The starting design was a nanobody (VHH) of 123 residues that sat against a helix and neighbouring residues of its target, the CsgBAC operon transcriptional regulatory protein from Pseudoalteromonas. All structures and outcomes described here are computed predictions, unverified by experiment.

Target sequence: MDFLFNKSAADSVSPASTLPYCIANDDKTLLLNYDSLDTLTNRELISEFMKVHGYHHLVIFNMPDRADVLPLKDWPKLKGLFFKNTKTDIFEQGLQEIKKGALWFPRTVSDKWMREMLETEQKNQIQSNNLTFKESKVLHLLSSGATCPQIADTLFISEATVRVHLHKIYQKINVKNKQKALQWCERNIDKLNKLAG

Starting design: EVQLVESGGGLVQPGGSLRLSCAASGFTFSSYFMSWVRQAPGKGLEWIGVISMSGVLSYNPSLKSLVTISRDNSKNTLYLQMNSLRAEDTATYYCARAKPGSLGNDPDGLDIWGQGTTVTVSS

Predicted structure:
Amino acid sequence: MDFLFNKSAADSVSPASTLPYCIANDDKTLLLNYDSLDTLTNRELISEFMKVHGYHHLVIFNMPDRADVLPLKDWPKLKGLFFKNTKTDIFEQGLQEIKKGALWFPRTVSDKWMREMLETEQKNQIQSNNLTFKESKVLHLLSSGATCPQIADTLFISEATVRVHLHKIYQKINVKNKQKALQWCERNIDKLNKLAG
Amino acid sequence: EVQLVESGGGLVQPGGSLRLSCAASGFTFSSYFMSWVRQAPGKGLEWIGVISMSGVLSYNPSLKSLVTISRDNSKNTLYLQMNSLRAEDTATYYCARAKPGSLGNDPDGLDIWGQGTTVTVSS
């Protein structure tokens, strides 16, 4: 922790360098400086790095007060966010709670994410004739030519569960069979790709 | 034993293109993130970009439109394609290996460097 803070960090957290850092620690938590996000434009790179090195938790720190936080919710394995001026003892406390399996997000951030998620979920249900996210994934795989065993394997569920999902899907989109469901998918391909993707 | 050797530098006219190669030996190339860095005469190091083991890329935003990094793990070779070159792109270009646990976007996170290849953009 000493390398993340200035000598006067008793009052706040401040990185000593303007360069992006990816910092490993002994609990497999990856600390990522918010200022590095412009040079790390590909979340897939961070995801691969974490997988290869066995990191389970991502924490972004040094976040300015007015940062756009909506894109951050999609970062892989994100467990915590800390503002630029977070006190050292609060930062250390937050990291300890994350090690124990907690999430550590400022309330203003989690409120924004929750509102966005609730609005998106409501909108998707209206557009998808009330299909759930999982039902949309099943239907998308079916439309791509996957068989029930293949859908089951991809989603890590039983074939029986896939058939239950398909039955519910057919009722919700008001079709009687697979052929009609596939016709519905062709007419709704953009919506289905968005919900599944 | 561990080596990175750049090639493909030289004199090129403004607006031209150039492809640099970096041959790796003495280590398992496919197990490392790899980076390109450049240094203009009298200037500090400027990170260009990094490529992961599977080919996922991240670039310096100011150079992203000018460069393309690729790798061929079967040939132990890293590449830098540069297009629309300008006089300010005159520099020594280094390939470098990222330390384990480094993303390779910080020179302090690069443990093995090549000798560099010089690119001169001049009329």

Residues are numbered sequentially along each chain, not by an antibody scheme. In CDR1, Phe33 lay against target Leu45 and Phe49, and in CDR3, Leu103 met target Cys22, Ile46 and Phe49. In CDR2, Ser52 and Ser54 hydrogen-bonded to target Glu48, and Ser58 to the backbone of target Thr39, while Met53 touched target Val52 and Val56 rested on target Glu44 and Leu45. Framework Pro61 also touched target Thr39. Each variant was made from, and compared with, the best design so far, called the parent.

The change Ser58Tyr put a large aromatic ring in place of the serine bonded to the backbone of target Thr39. The prediction placed this variant far below the parent. No reliable binding arrangement emerged; possibly the ring could not fit where a small hydroxyl had approached the target's main chain.

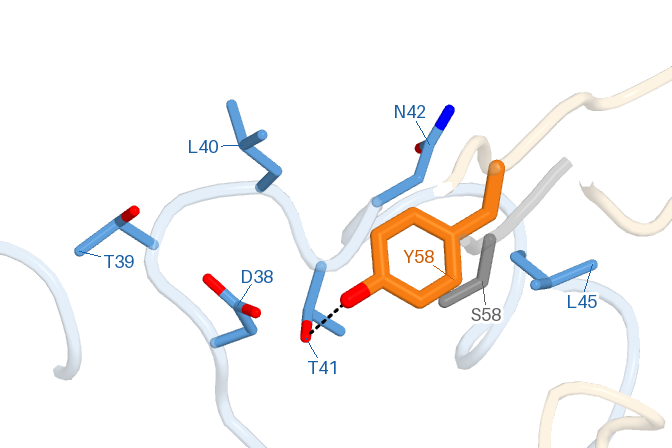
Ser58Tyr beside target Thr39, Leu40 and Asn42, with the old side chain gray, the new one orange and target residues blue. These views use one predicted model apiece and draw its polar contacts as dashes; the description keeps to bonds found in a majority of the models.

The binder was changed by Ser54Lys + Ser58His, replacing serines bonded to target Glu48 and Thr39, respectively. What followed for predicted binding was severe impairment. The complex could not be modelled with confidence. Histidine may have been too bulky at position 58, but its effect could not be separated from that of the lysine.

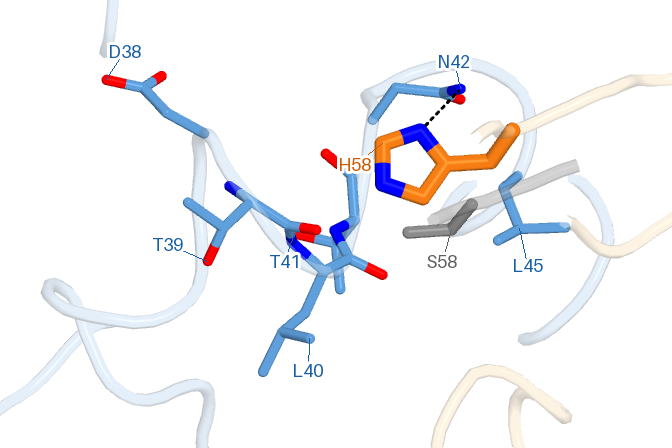
Ser58His beside target Thr39, Leu40 and Asn42.

Consider Met53Pro + Leu57Thr, both in CDR2, where the methionine had rested on target Val52 and the leucine had only grazed target Asn42. Relative to the parent, predicted affinity was raised, and this variant became the parent. Pro53 made only slight contact with target Glu48, but Thr57 formed a backbone hydrogen bond with target Asn42. The binder shifted, bringing its Phe33 and Ser52 against target Glu48. Proline restricts backbone motion and may have steadied the loop, although neither change could be credited alone.

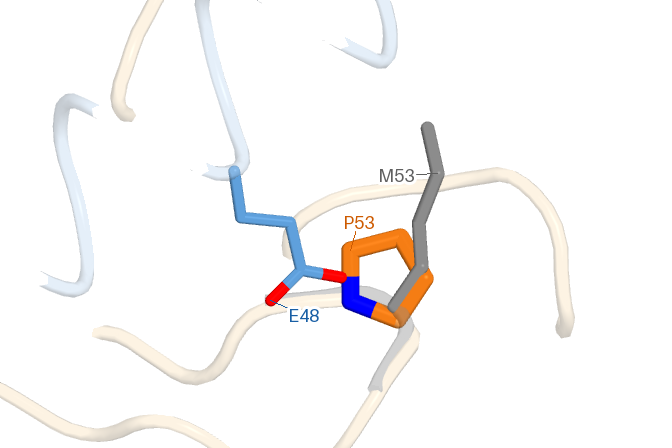
Met53Pro near target Glu48, with the earlier binder superimposed on the variant's pose.

Leu103Trp + Asp108Tyr altered CDR3, where the leucine now lay against target Leu45, Ile46 and Phe49 and the aspartate had no lasting contact. Following these changes, the target was expected to be bound far less well than by the parent. Trp103 kept the leucine's partners and also reached target Tyr21 and Leu40, Tyr108 found no steady partner, and the binder moved. The large indole may have disturbed the fit despite its wider reach, though the tyrosine could also have contributed.

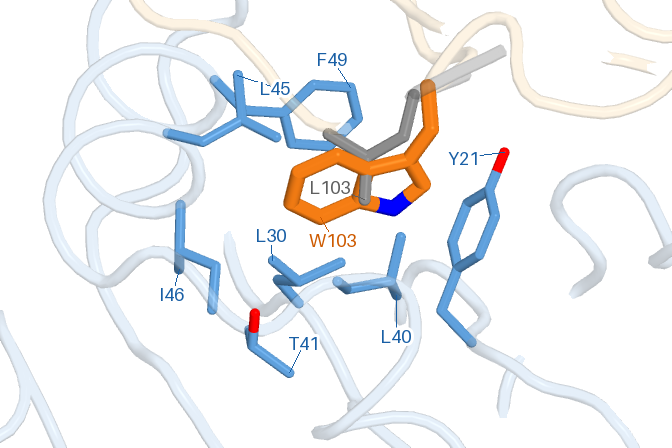
Leu103Trp among target Tyr21, Leu40, Leu45, Ile46 and Phe49.

Ser54Asn put an amide in place of the serine that held target Glu48 through both backbone and side chain. Versus the parent, this variant was predicted to bind worse. Asn54 kept both hydrogen bonds and pressed against the glutamate, but the binder shifted and its Phe33 lost contact with that residue. The cost may therefore have come from repositioning, since the local bonds survived.

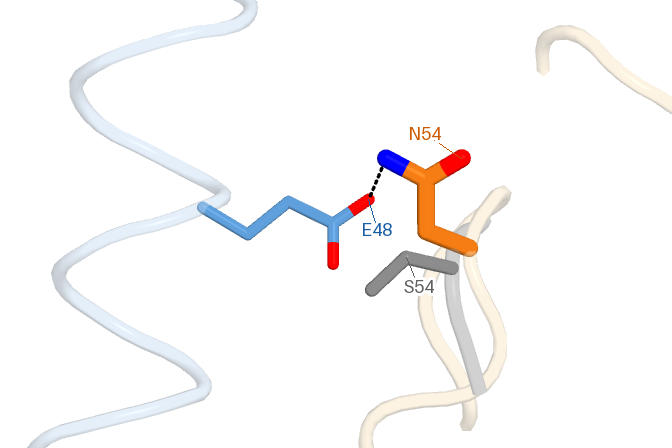
Ser54Asn beside target Glu48.

Phe33Ser removed the CDR1 ring that lay across target Leu45, Glu48 and Phe49. Its computed effect was to reduce binding greatly, and the binder could no longer be placed with confidence. A small polar side chain presumably could not cover the nonpolar face of the helix as phenylalanine had.

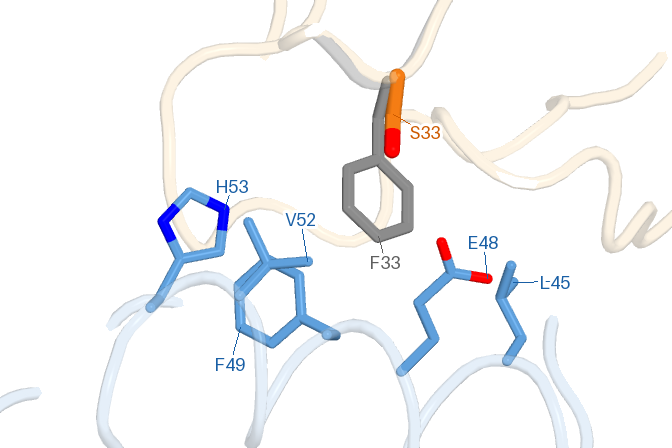
Phe33Ser, superimposed on the parent's pose, near target Leu45, Glu48 and Phe49.

Ser102Thr added a methyl group to a CDR3 residue that only brushed target Pro20 and Phe49. The prediction placed this variant above the parent, and the change was carried forward. Thr102 itself touched target Tyr21 and Phe49 only lightly. The binder shifted, however, and its Leu103 gained both packing and a backbone hydrogen bond with target Tyr21. The benefit was probably indirect, with the branched threonine favoring a loop shape that presented its neighbour better.

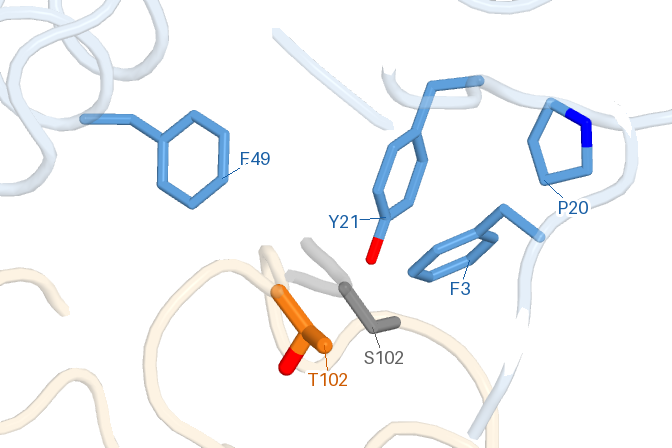
Ser102Thr near target Pro20, Tyr21 and Phe49.

The binder was next changed by Asn105Leu, at a CDR3 position in marginal contact with target Tyr21, Leu40 and Thr41. Predicted binding was enhanced, and this variant became the parent. Leu105 settled against target Tyr21, plausibly because a hydrocarbon side chain suited the aromatic ring better than a polar amide did.

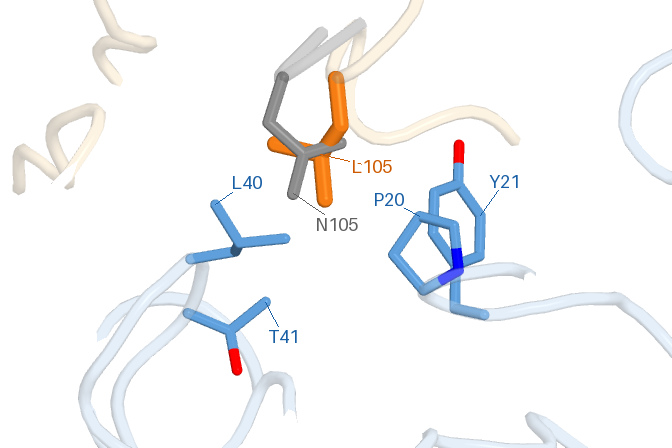
Asn105Leu near target Tyr21, Leu40 and Thr41.

Consider Phe33Ala + Gly101Phe. The phenylalanine had covered target Leu45, Glu48 and Phe49, while the CDR3 glycine had made backbone hydrogen bonds with target His53 and Tyr55. Relative to the parent, predicted affinity was sharply lowered, and no dependable complex was obtained. Loss of the ring was a likely cause, given Phe33Ser, but a bulky residue at position 101 may also have obstructed the close approach of the backbone.

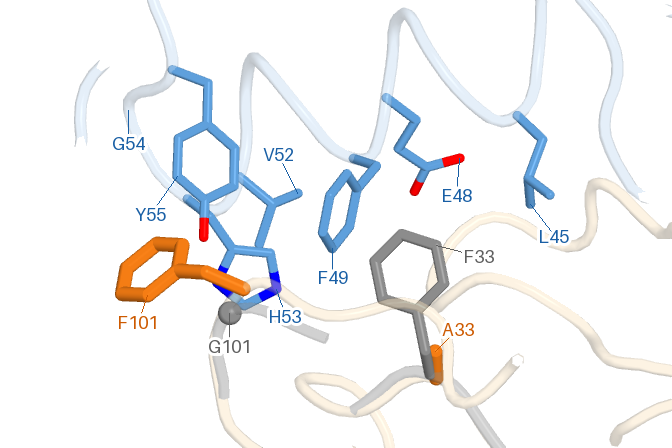
Phe33Ala + Gly101Phe, superimposed on the parent's pose, near target Leu45, Phe49, His53 and Tyr55.

Ser54Arg placed a long, positively charged side chain where serine was doubly bonded to target Glu48. Following this change, the target was expected to be bound about as well as by the parent, which was retained. Arg54 kept the backbone bond and lay against the glutamate, but lost the side-chain bond. The new packing may have offset that loss; opposite charges brought no evident net gain.

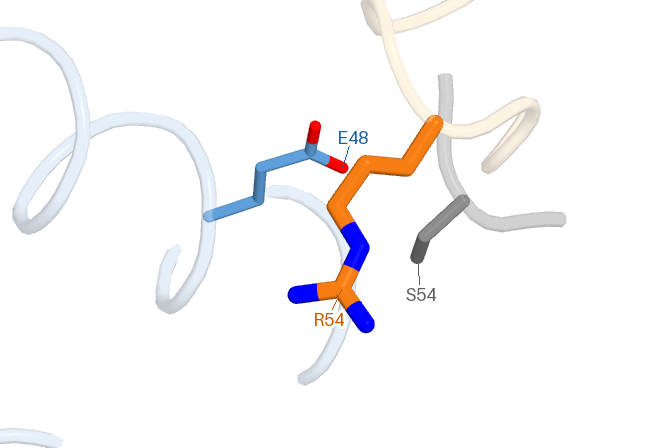
Ser54Arg beside target Glu48.

Leu103Val shortened the residue that nestled among target Tyr21, Leu45, Ile46 and Phe49 and shared a backbone hydrogen bond with that tyrosine. Versus the parent, it was predicted to bind far worse, and its position on the target was uncertain. Valine is also hydrophobic, but it branches closer to the backbone and probably could not reach across this patch.

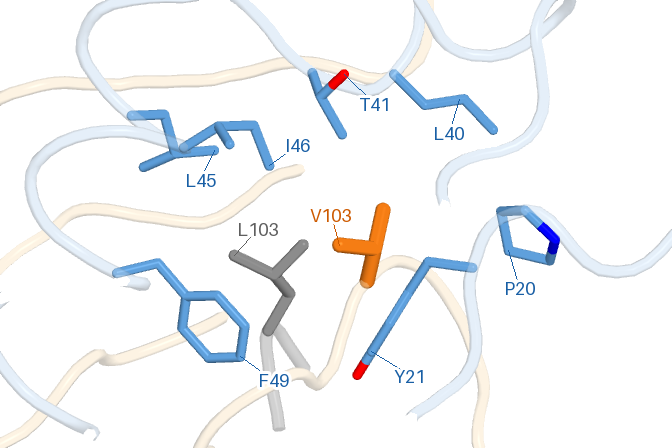
Leu103Val, superimposed on the parent's pose, among target Tyr21, Leu45, Ile46 and Phe49.

Val56Ser + Asp108His replaced the valine resting on target Glu44 and Leu45 and the aspartate, which by now touched target Phe5. Their computed effect was a large reduction in binding. Ser56 retained only target Leu45, and His108 had no stable contact. As the binder shifted, Ser58 lost its hydrogen bond, which in this parent went to the backbone of target Leu40. Framework Trp47 moved from target Leu40 to Thr39, while binder Leu105 picked up Leu40. Losing nonpolar bulk at position 56 may have unsettled CDR2, but the pair did not isolate that effect.

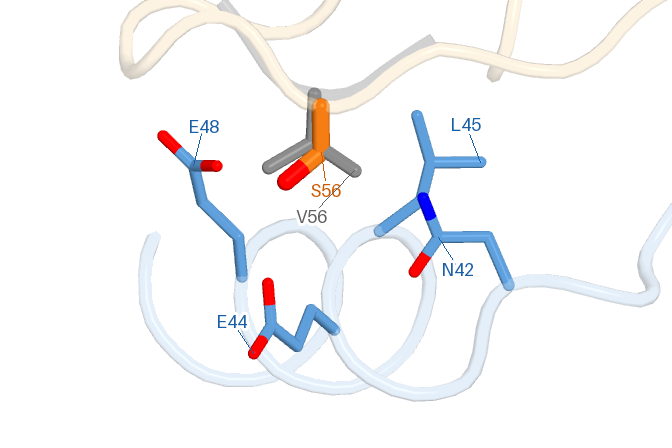
Val56Ser near target Glu44 and Leu45.

Ser58Leu exchanged the hydroxyl bonded to the backbone of target Leu40 for a larger, nonpolar group. The prediction placed this variant far below the parent. Leu58 contacted target Leu40 and Leu45, and binder Asp106 reached target Asn6, but the hydrogen bond was gone and binder Trp47 parted from target Leu40. The added packing apparently could not replace a small hydrogen-bonding residue, in keeping with the tyrosine and histidine variants.

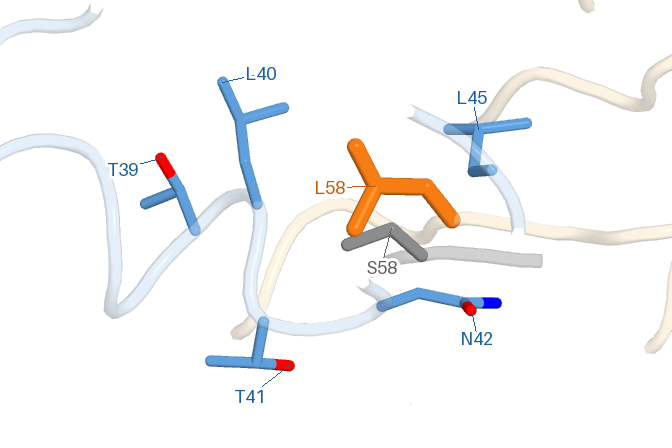
Ser58Leu beside target Thr39, Leu40 and Leu45.

The binder was changed by Val56Ala + Asp108Arg, again replacing the valine on target Glu44 and Leu45 and the aspartate on target Phe5. Predicted binding was impaired. Both new residues kept those partners, yet target Leu40 lost its contact with binder Trp47 and its bond to binder Ser58, while gaining contact with binder Leu105. The resemblance to the Val56Ser pair suggested that a smaller residue at position 56 disturbed its neighbours.

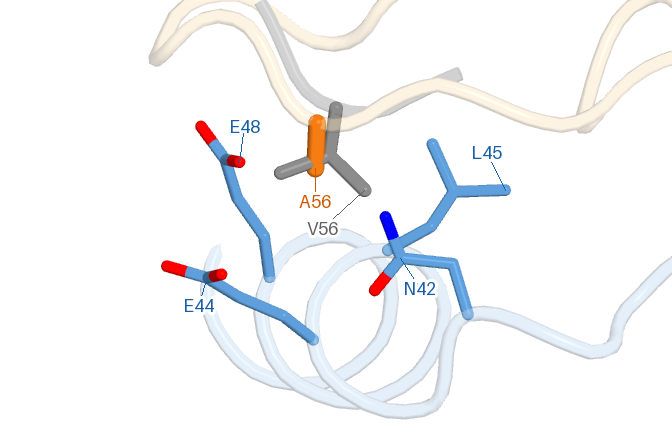
Val56Ala near target Glu44 and Leu45.

Consider Asp108Arg alone, a charge reversal at the residue touching target Phe5. Predicted affinity was neither appreciably raised nor lowered, and the parent was retained. Arg108 made no persistent contact, so the contact with target Phe5 appeared dispensable. This result pointed to Val56Ala as the likely source of the preceding loss.

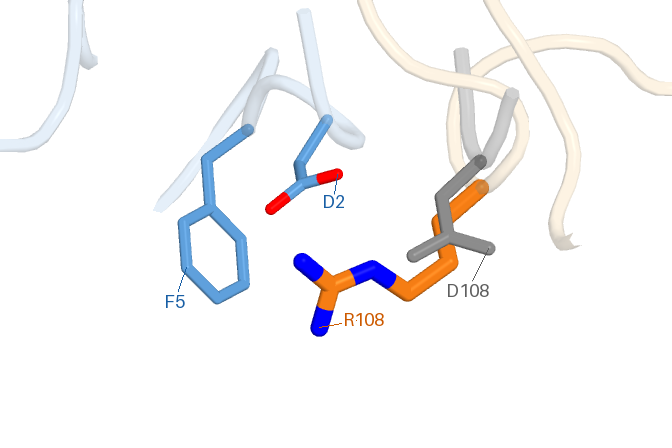
Asp108Arg near target Asp2 and Phe5.

The best design overall carried Met53Pro + Leu57Thr + Ser102Thr + Asn105Leu. It was predicted to bind far better than the starting design, and its interface was modelled with confidence.

Final design: EVQLVESGGGLVQPGGSLRLSCAASGFTFSSYFMSWVRQAPGKGLEWIGVISPSGVTSYNPSLKSLVTISRDNSKNTLYLQMNSLRAEDTATYYCARAKPGTLGLDPDGLDIWGQGTTVTVSS

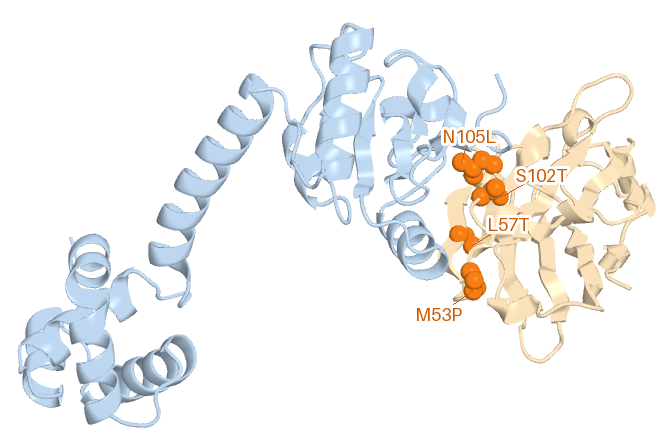
The whole final complex, with the target pale blue, the binder pale orange and the side chains that differ from the start as orange spheres.

The predictions favored a binder that covered the target's nonpolar Leu45, Ile46 and Phe49 with closely fitted side chains: an aromatic ring at binder position 33, leucine at 103 and valine at 56. Around this patch they favored hydrogen bonds from binder Ser52 and Ser54 to target Glu48 and from a small Ser58 to the backbone of target Leu40, along with backbone bonds linking binder Thr57 to target Asn42 and binder Gly101 to target His53 and Tyr55. Binder Pro53 and Thr57 helped as a pair, while threonine at 102 and leucine at 105 brought CDR3 into better contact with target Tyr21.

Arginine was tolerated at binder position 54 or 108 without benefit. The predictions disfavored larger residues at 58, small ones at 33 or 56, asparagine at 54 and valine at 103. Tryptophan at 103 and phenylalanine at 101 were also suspect, although each was tested only alongside another change.